Side-chain swaps in an antibody Fv directed at a plasmid maintenance system killer protein

The target was the plasmid maintenance system killer protein from Pseudomonadota (residues unprefixed): MIISFRHAGLQAFFETGSKARIRPDHAARLRRILGVLDGASSIEQVRIPGYDLHKLGGNLAEFWSVKVNGNWRVIFRFDAGEVELVDYLDYH

The starting Fv (heavy chain H:, light chain L:, each numbered sequentially) was: VH: QVQLVQSGAEVKKPGASVKVSCKGSGYTFTDYDMHWVRQAPGQRLEWIGEIFPPRNHARYNQKFKGRVTLTVDISASTAYMELSSLRSEDTAVYYCARDGDPANTIYIWGQGTLVTVSS VL: DVVMTQSPLSLPVTPGEPASISCRSSQSLVNSDGYTALNWYLQKPGQSPQLLIYGASKRASGVPDRFSGSGSGTDFTLKISRVEAEDVGVYYCMQDKNDRYTFGQGTKVEIK

The predicted pose of the binder on its target:
């Protein structure tokens, strides 16, 4: 279950479907990713072909990453069935 | 195969309301926005609004604000558009249309529903 | 509000020859990440609109490669390299920037 966002535009997209503060060409992919995250009770439910799920290191330790398109990622922290601090960024 | 099937033509008097249905099949209904677009005779296409099925959240073209209501029935995979206080200039073909993937804009269109408003 | 202006509004064409349709927006359609919110539709006689081009230049699934889109910012072009009889209808550009959706006036393409 998603309980918090870092990215306000992605939060608005999740809550209302607004594309104003996300890339419109990511909308369908982001809906699927967010739907999976909101329904996940374990991190293994996010290990879907094409998602490139992996754990981040350094200052983003405890965060996971899934692929949106190109270099774009959704990153999030996962703890006990809760998905928090969801962010959406161009990952170089 | 993805399909959007709309309810049949309607004839209404000025001041009445109309509710057009749009049933989606061949896809997960909550994965995509549903748009409504109309076309009056000899006129351009005109966006009415969109609805986000998972949160039942709608956005409207300001021209129609206060007269249009978009809703969904997720269990029936059906979207609805209700237009109230009908006027003769509301005579048009009304389309529902779904977003695409990877085409990330209005992509799959219903067959259209003719609404005629005449006294 | 973004105004979309097409030219020409009527385009008689000879089969086998190229055709070109212009669309101009009153504001830039490029968002901050470089995506261009410009789309092209064809409405054949008696049919619902169908998507031809999205993101200014990307062909929708099943659209023949004789259709191409180009342009950026405020000026856009749809080209048909060799017009066929099934290409008749009204062509619309549409912008979808910032949760707003605005169509051009349409360009009626007829075989002559």
């Amino acid at each position: 279950m998603i309980i918090s966002f870092r990215h306000a535009g992605l939060q608005a997209f999740f809550e209302t479907g607004s594309k104003a503060r996300i890339r419109p060409d990511h909308a369908a992919r982001l809906r699927r990713i967010l739907g999976v995250l909101d329904g996940a009770s374990s991190i293994e439910q996010v290990r879907i072909p094409g998602y490139d799920l992996h754990k981040l290191g350094g200052n983003l330790a405890e965060f996971w990453s899934v692929k949106v398109n190109g270099n774009w990622r959704v990153i999030f922290r996962f703890d006990a069935g809760e998905v928090e601090l969801v962010d959406y960024l161009d990952y170089h | 195969q993805v399909q959007l099937v709309q309810s049949g033509a309607e004839v209404k008097k000025p001041g009445a309301s109309v509710k057009v249905s749009c049933k989606g099949s061949g896809y997960t209904f909550t994965d995509y926005d549903m748009h409504w677009v109309r076309q009056a005779p000899g006129q351009r296409l005109e966006w009415i609004g969109e609805i986000f099925p998972p949160r039942n959240h709608a956005r409207y073209n300001q021209k129609f604000k206060g007269r249009v209501t978009l809703t969904v029935d997720i269990s029936a995979s059906t979207a609805y558009m209700e237009l109230s206080s009908l006027r003769s200039e509301d005579t048009a073909v009304y389309y529902c249309a779904r977003d695409g993937d990877p085409a990330n804009t209005i992509y799959i269109w219903g067959q259209g529903t003719l609404v005629t408003v005449s006294s | 509000d973004v105004v979309m202006t097409q030219s020409p509004l009527s385009l008689p064409v000879t089969p086998g020859e190229p055709a070109s349709i212009s669309c101009r927006s009153s504001q830039s359609l490029v968002n901050s990440d470089g995506y261009t919110a410009l789309n092209w539709y064809l409405q054949k006689p008696g049919q619902s609109p169908q998507l031809l081009i999205y993101g200014a230049s990307k062909r929708a699934s099943g659209v023949p490669d004789r259709f191409s889109g180009s342009g950026s910012g405020t000026d856009f072009t749809l080209k048909i390299s060799r017009v066929e009889a099934e290409d008749v209808g009204v062509y619309y550009c549409m912008q979808d920037k910032n949760d707003r959706y605005t169509f051009g006036q349409g360009t009626k393409v007829e075989i002559k």

All structures and binding effects described here were inferred by computation, and none was measured.

The first mutant combined H:R55K with L:D99G, which seemed to leave predicted affinity lower. In the starting Fv, H:R55 in CDR-H2 lay against target F14 and E15, while L:D99 in CDR-L3 hydrogen-bonded to S18 and the backbone of K19. The mutant could not be placed reliably on the target. Glycine has no side chain to accept those hydrogen bonds, making L:D99G the likelier cause, although neither swap was tested alone. The starting Fv remained the current lead.

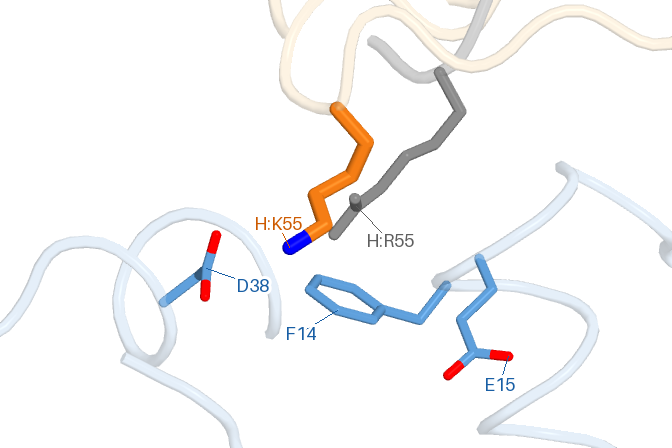
H:R55K is shown with target F14, E15 and D38, with the old side chain gray, the new one orange and target residues blue, as in all close-ups. Dashes in these pictures mark polar contacts in a single prediction; the description keeps to bonds found in a majority of the models.

Per the model, binding moved downward after H:F52V and L:N31M. The ring of H:F52 in CDR-H2 had rested on T16, G17 and R31, whereas L:N31 in CDR-L1 only grazed P24. No dependable binding geometry emerged. Valine may have been too short to cover the same surface, but the methionine could also have contributed. Neither swap was kept.

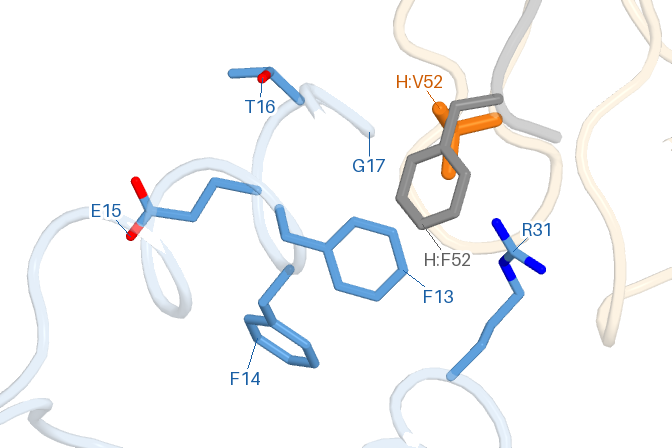
H:F52V is shown with target F13 through G17 and R31.

The L:A37H mutant was predicted to be a stronger binder than the current lead. L:A37 in CDR-L1 had made no lasting contact, whereas histidine reached the ring of target P24. Elsewhere, H:R59 gained a hydrogen bond to T16. The larger side chain probably filled unused space beside the proline, whose flat face suits an aromatic partner. This mutant became the current lead.

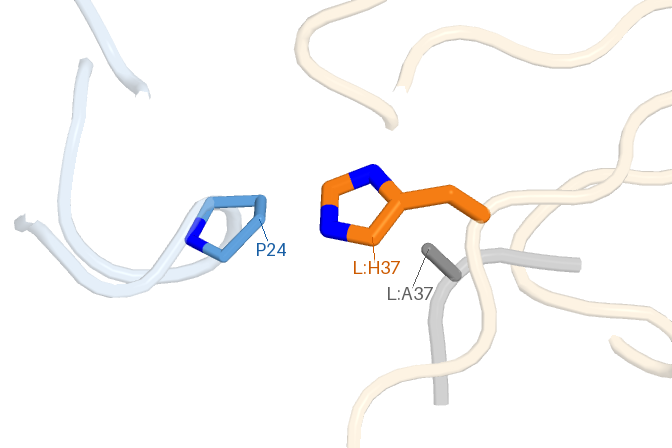
L:A37H is shown with target P24.

Adding H:R55I and H:R59S was expected to make binding much weaker. Both positions lay in CDR-H2, where H:R55 had covered F14 and E15, and H:R59 had hydrogen-bonded to T16 and G17 while leaning on S18. The mutant's placement was too uncertain to assign contacts. Serine presumably could not reach the target backbone as arginine had, and isoleucine removed a positive charge near E15. Both swaps were discarded.

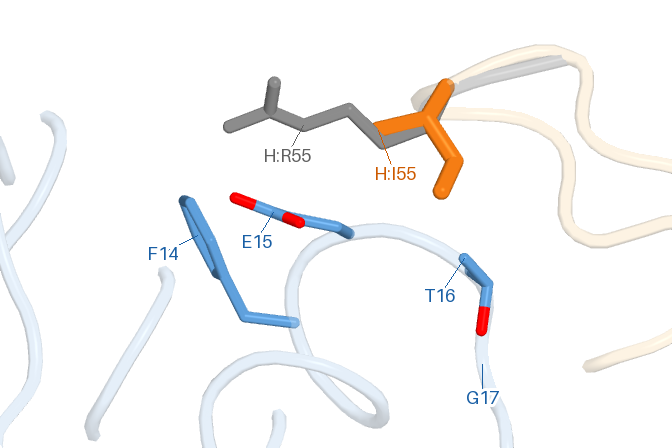
H:R55I is shown with target F14 through G17, with the mutant superimposed on the earlier design's pose.

With H:F52N and L:D33Y, computed binding stayed about where it was. H:F52 had spanned F14 through G17, but asparagine touched only T16, and H:R59 lost its recently gained hydrogen bond. In CDR-L1, L:D33 had rested on R23 alone, while tyrosine extended across R21, I22, R23 and W72. A light-chain gain may therefore have offset a heavy-chain loss. The current lead was unchanged.

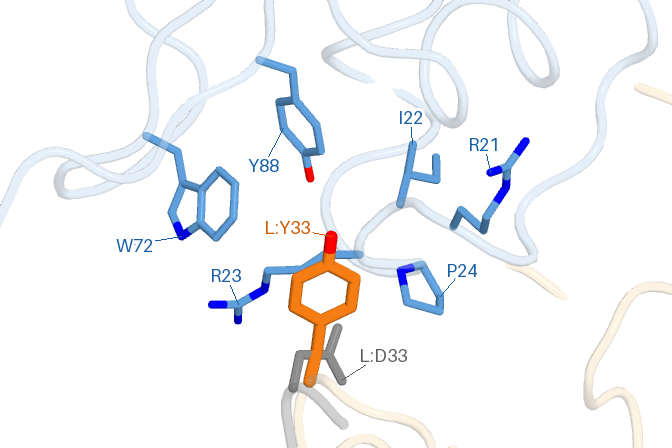
L:D33Y is shown with target R21 through P24, W72 and Y88.

A mutant carrying H:D31I, H:R59L and L:D33G was compared with the current lead, and its predicted binding was far worse. The backbone of H:D31 in CDR-H1 had hydrogen-bonded to target R31, H:R59 had engaged T16 through S18, and L:D33 had contacted R23. No reliable complex was obtained. Leucine cannot donate arginine's side-chain hydrogen bonds, which again suggested a role for H:R59, though the accompanying swaps prevented a firm assignment. None was retained.

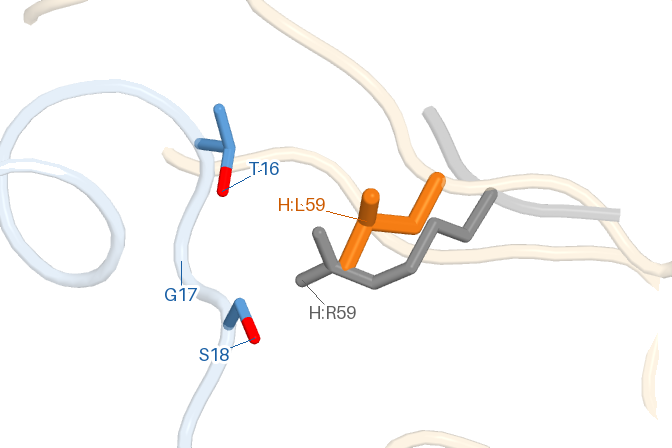
H:R59L is shown with target T16, G17 and S18.

Together, L:S32D and L:R100L appeared to leave modelled affinity essentially unchanged. These positions, in CDR-L1 and CDR-L3 respectively, made no persistent target contact before or after. That probably explained why making the light chain more negative here mattered so little. The swaps were not carried forward.

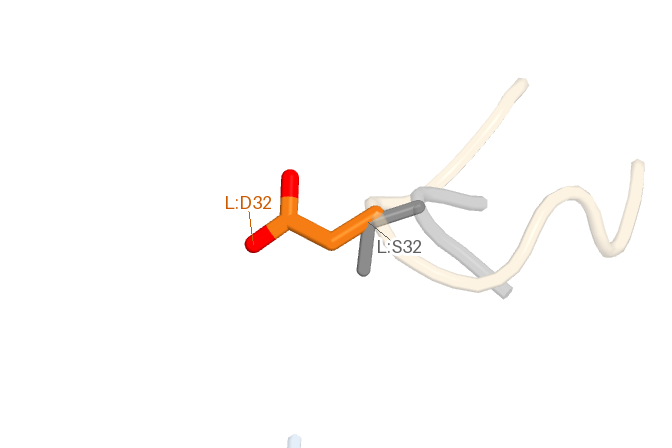
L:S32D is shown, with no target residue near enough to be drawn.

After H:R55K and L:D33Y, predicted binding moved upward. Lysine preserved the contacts with F14 and E15, and tyrosine reached I22 and W72 as well as R23, although H:R59 slipped off S18. The broader nonpolar contact of tyrosine was the more plausible source of the gain. The tolerance of lysine here also pointed to L:D99G as the liability in the first mutant. Both swaps entered the current lead.

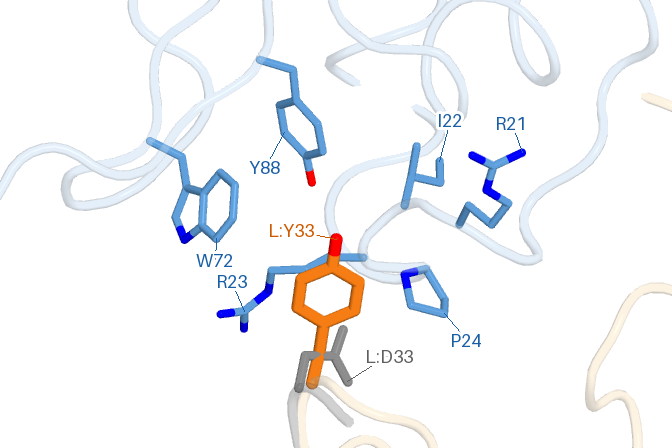
L:D33Y is shown beside target R21 through P24, W72 and Y88.

The mutant with H:D101E, H:N104S and L:Y35N was computed to be a stronger binder than the current lead. In CDR-H3, H:E101 kept the contact with A28 and formed a salt bridge to R32, which aspartate had made in the starting Fv but not in the current lead. H:S104 preserved hydrogen bonds to K19 and the P24 backbone, and L:N35 in CDR-L1 met P24 as tyrosine had. H:R59 also regained S18, and L:Y33 reached R21. Glutamate's extra length may have helped, but its effect was not isolated. All three swaps were adopted.

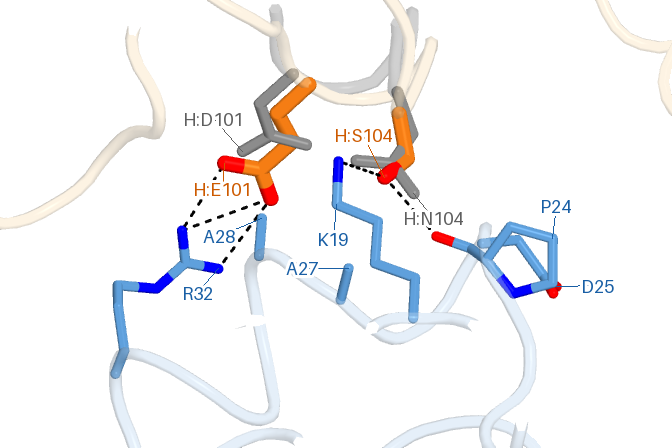
H:N104S and H:D101E are shown with target K19, P24, D25, A27, A28 and R32.

Introducing L:N98F was predicted to make binding much weaker. L:N98 in CDR-L3 had only brushed A20, and the mutant had no well-defined position on the target. So slight a contact did not explain the loss, although a bulky ring might have crowded the site or disturbed neighbouring L:D99. Asparagine was retained.

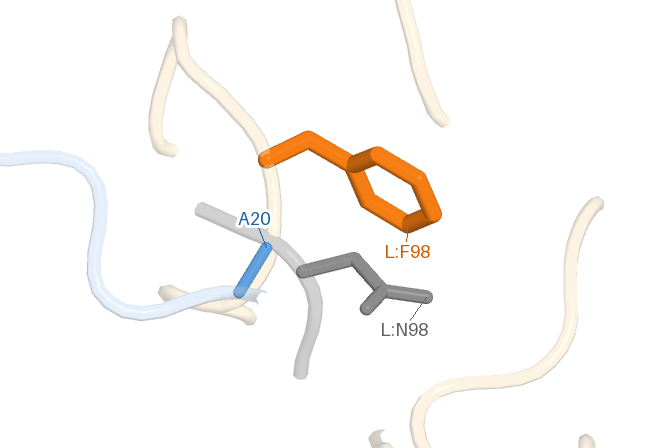
L:N98F is shown with target A20.

In the case of H:Y32F and H:P54M, modelled binding got better. H:F32 in CDR-H1 skimmed target R31 just as tyrosine had, and neither H:P54 nor H:M54 in CDR-H2 made steady contact. The contacts thus offered no explanation, though an effect on loop shape was possible. This mutant became the current lead.

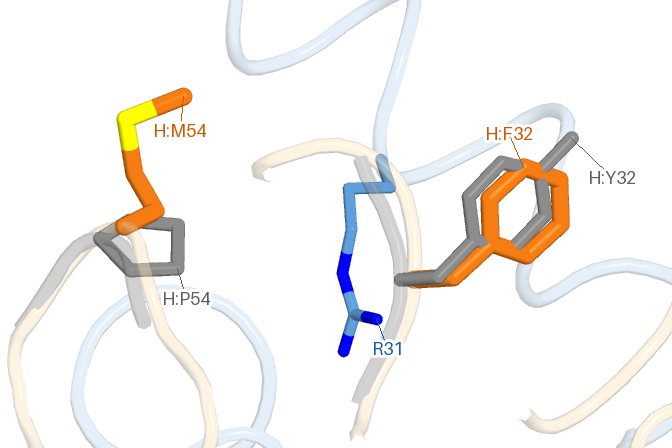
H:Y32F and H:P54M are shown with target R31.

The H:H57S and L:D99T mutant was set against the current lead, and its computed binding was far worse. H:H57 in CDR-H2 had lain against T16 and hydrogen-bonded to its backbone, whereas serine lost touch with the target. L:T99 bonded to the T16 backbone in place of aspartate's bonds to S18 and K19. The Fv shifted, bringing H:D31 onto R32, H:M54 onto G35 and H:E50 into a salt bridge with R31, while H:F52 left T16 and G17 and H:K55 left F14. The new contacts apparently did not make up for the loosened hold on F14 through K19, and the swaps were dropped.

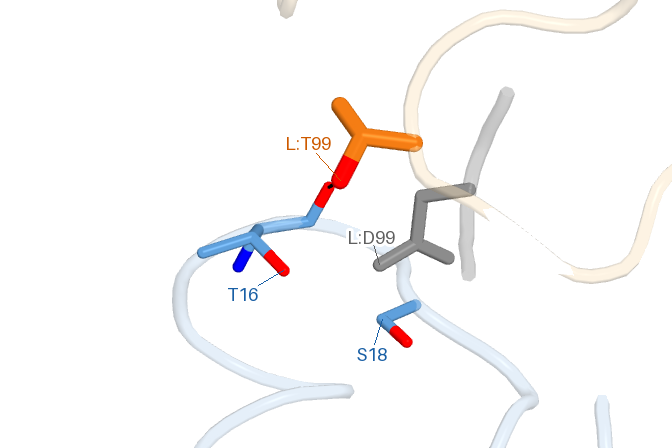
L:D99T is shown with target T16 and S18, with the previous binder superimposed on the new pose.

The pair H:P102Y and L:Y33E seemed to leave predicted affinity far lower. H:Y102 in CDR-H3 remained, like the proline, at the fringe of D25. L:Y33 had covered R21, I22, R23 and W72, hydrogen-bonding to the R21 backbone and, through its own backbone, to R23. Glutamate merely grazed these residues, and H:E101 lost contact with A28. Despite its arginines, this patch appeared to prefer an aromatic ring to a negative charge. The current lead stood.

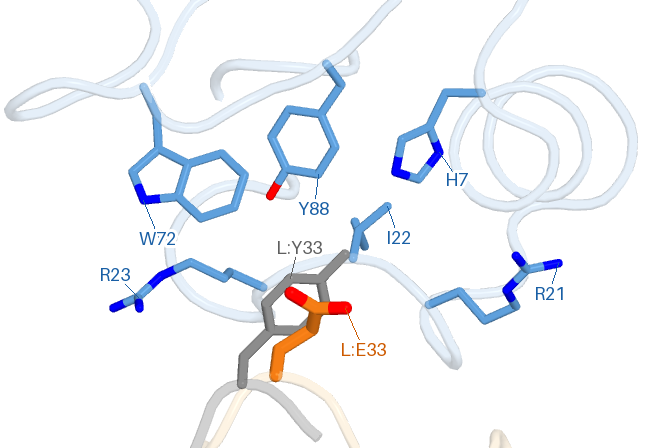
L:Y33E is shown with target H7, R21 through R23, W72 and Y88.

According to the model, binding moved downward after L:Y33N alone. Asparagine made only glancing contact with I22, R23 and P24, giving up the hydrogen bonds and the contact with W72. This single swap showed that the tyrosine mattered in the predictions, probably because a small polar group could not span the patch. L:Y33 was kept.

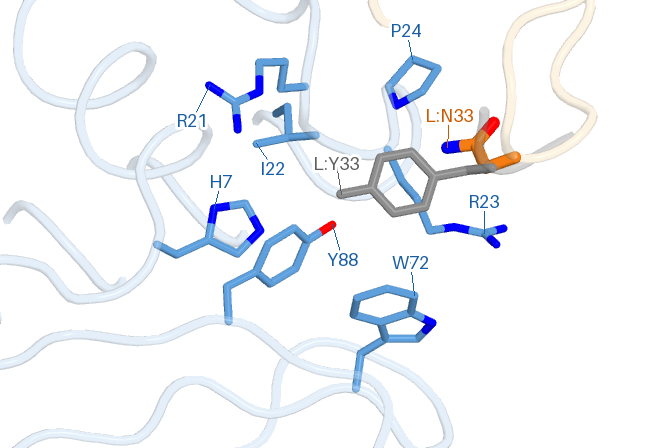
L:Y33N is shown with target H7, R21 through P24, W72 and Y88.

The H:D31Q and H:S104I mutant was predicted to be a much weaker binder than the current lead. H:D31 had by then been only marginally in contact with R31, whereas H:S104 had hydrogen-bonded to K19 and sat against P24. The mutant gave no trustworthy arrangement with the target. Branched, nonpolar isoleucine cannot replace that hydrogen bond and was the more likely cause, although it was not tested separately. Neither swap was kept.

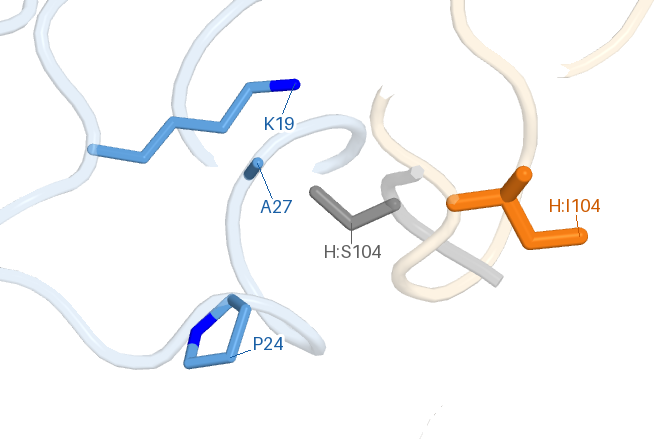
H:S104I is shown with target K19, P24 and A27.

The best design overall carried H:Y32F, H:P54M, H:R55K, H:D101E, H:N104S, L:D33Y, L:Y35N and L:A37H. It was predicted to bind far better than the starting Fv, with a confidently modelled interface.

Its sequence was: VH: QVQLVQSGAEVKKPGASVKVSCKGSGYTFTDFDMHWVRQAPGQRLEWIGEIFPMKNHARYNQKFKGRVTLTVDISASTAYMELSSLRSEDTAVYYCARDGEPASTIYIWGQGTLVTVSS VL: DVVMTQSPLSLPVTPGEPASISCRSSQSLVNSYGNTHLNWYLQKPGQSPQLLIYGASKRASGVPDRFSGSGSGTDFTLKISRVEAEDVGVYYCMQDKNDRYTFGQGTKVEIK

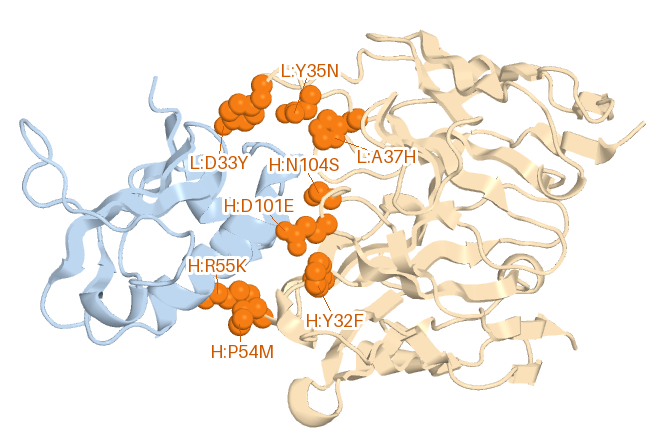
The whole final complex is shown with the target pale blue, the binder pale orange and side chains that differ from the start as orange spheres.

Overall, the predictions favored rings in CDR-L1, with L:Y33 across R21 through R23 and W72, and L:H37 beside L:N35 on P24. Along F14 through K19 they favored aromatic H:F52, a long basic residue such as H:K55, and side chains able to hydrogen-bond to the target backbone, namely H:H57, H:R59 and L:D99, although these preferences rested on combined swaps. Acidic H:D33, H:D99 and H:E101 paired with target R31, K19 and R32 respectively, and small, polar H:S104 fitted between K19 and P24. The predictions argued against phenylalanine in place of L:N98 and small or acidic replacements for L:Y33 and, less directly, against shortening H:F52, H:H57 or H:R59, removing the L:D99 carboxylate, or replacing H:S104 with a bulky nonpolar residue.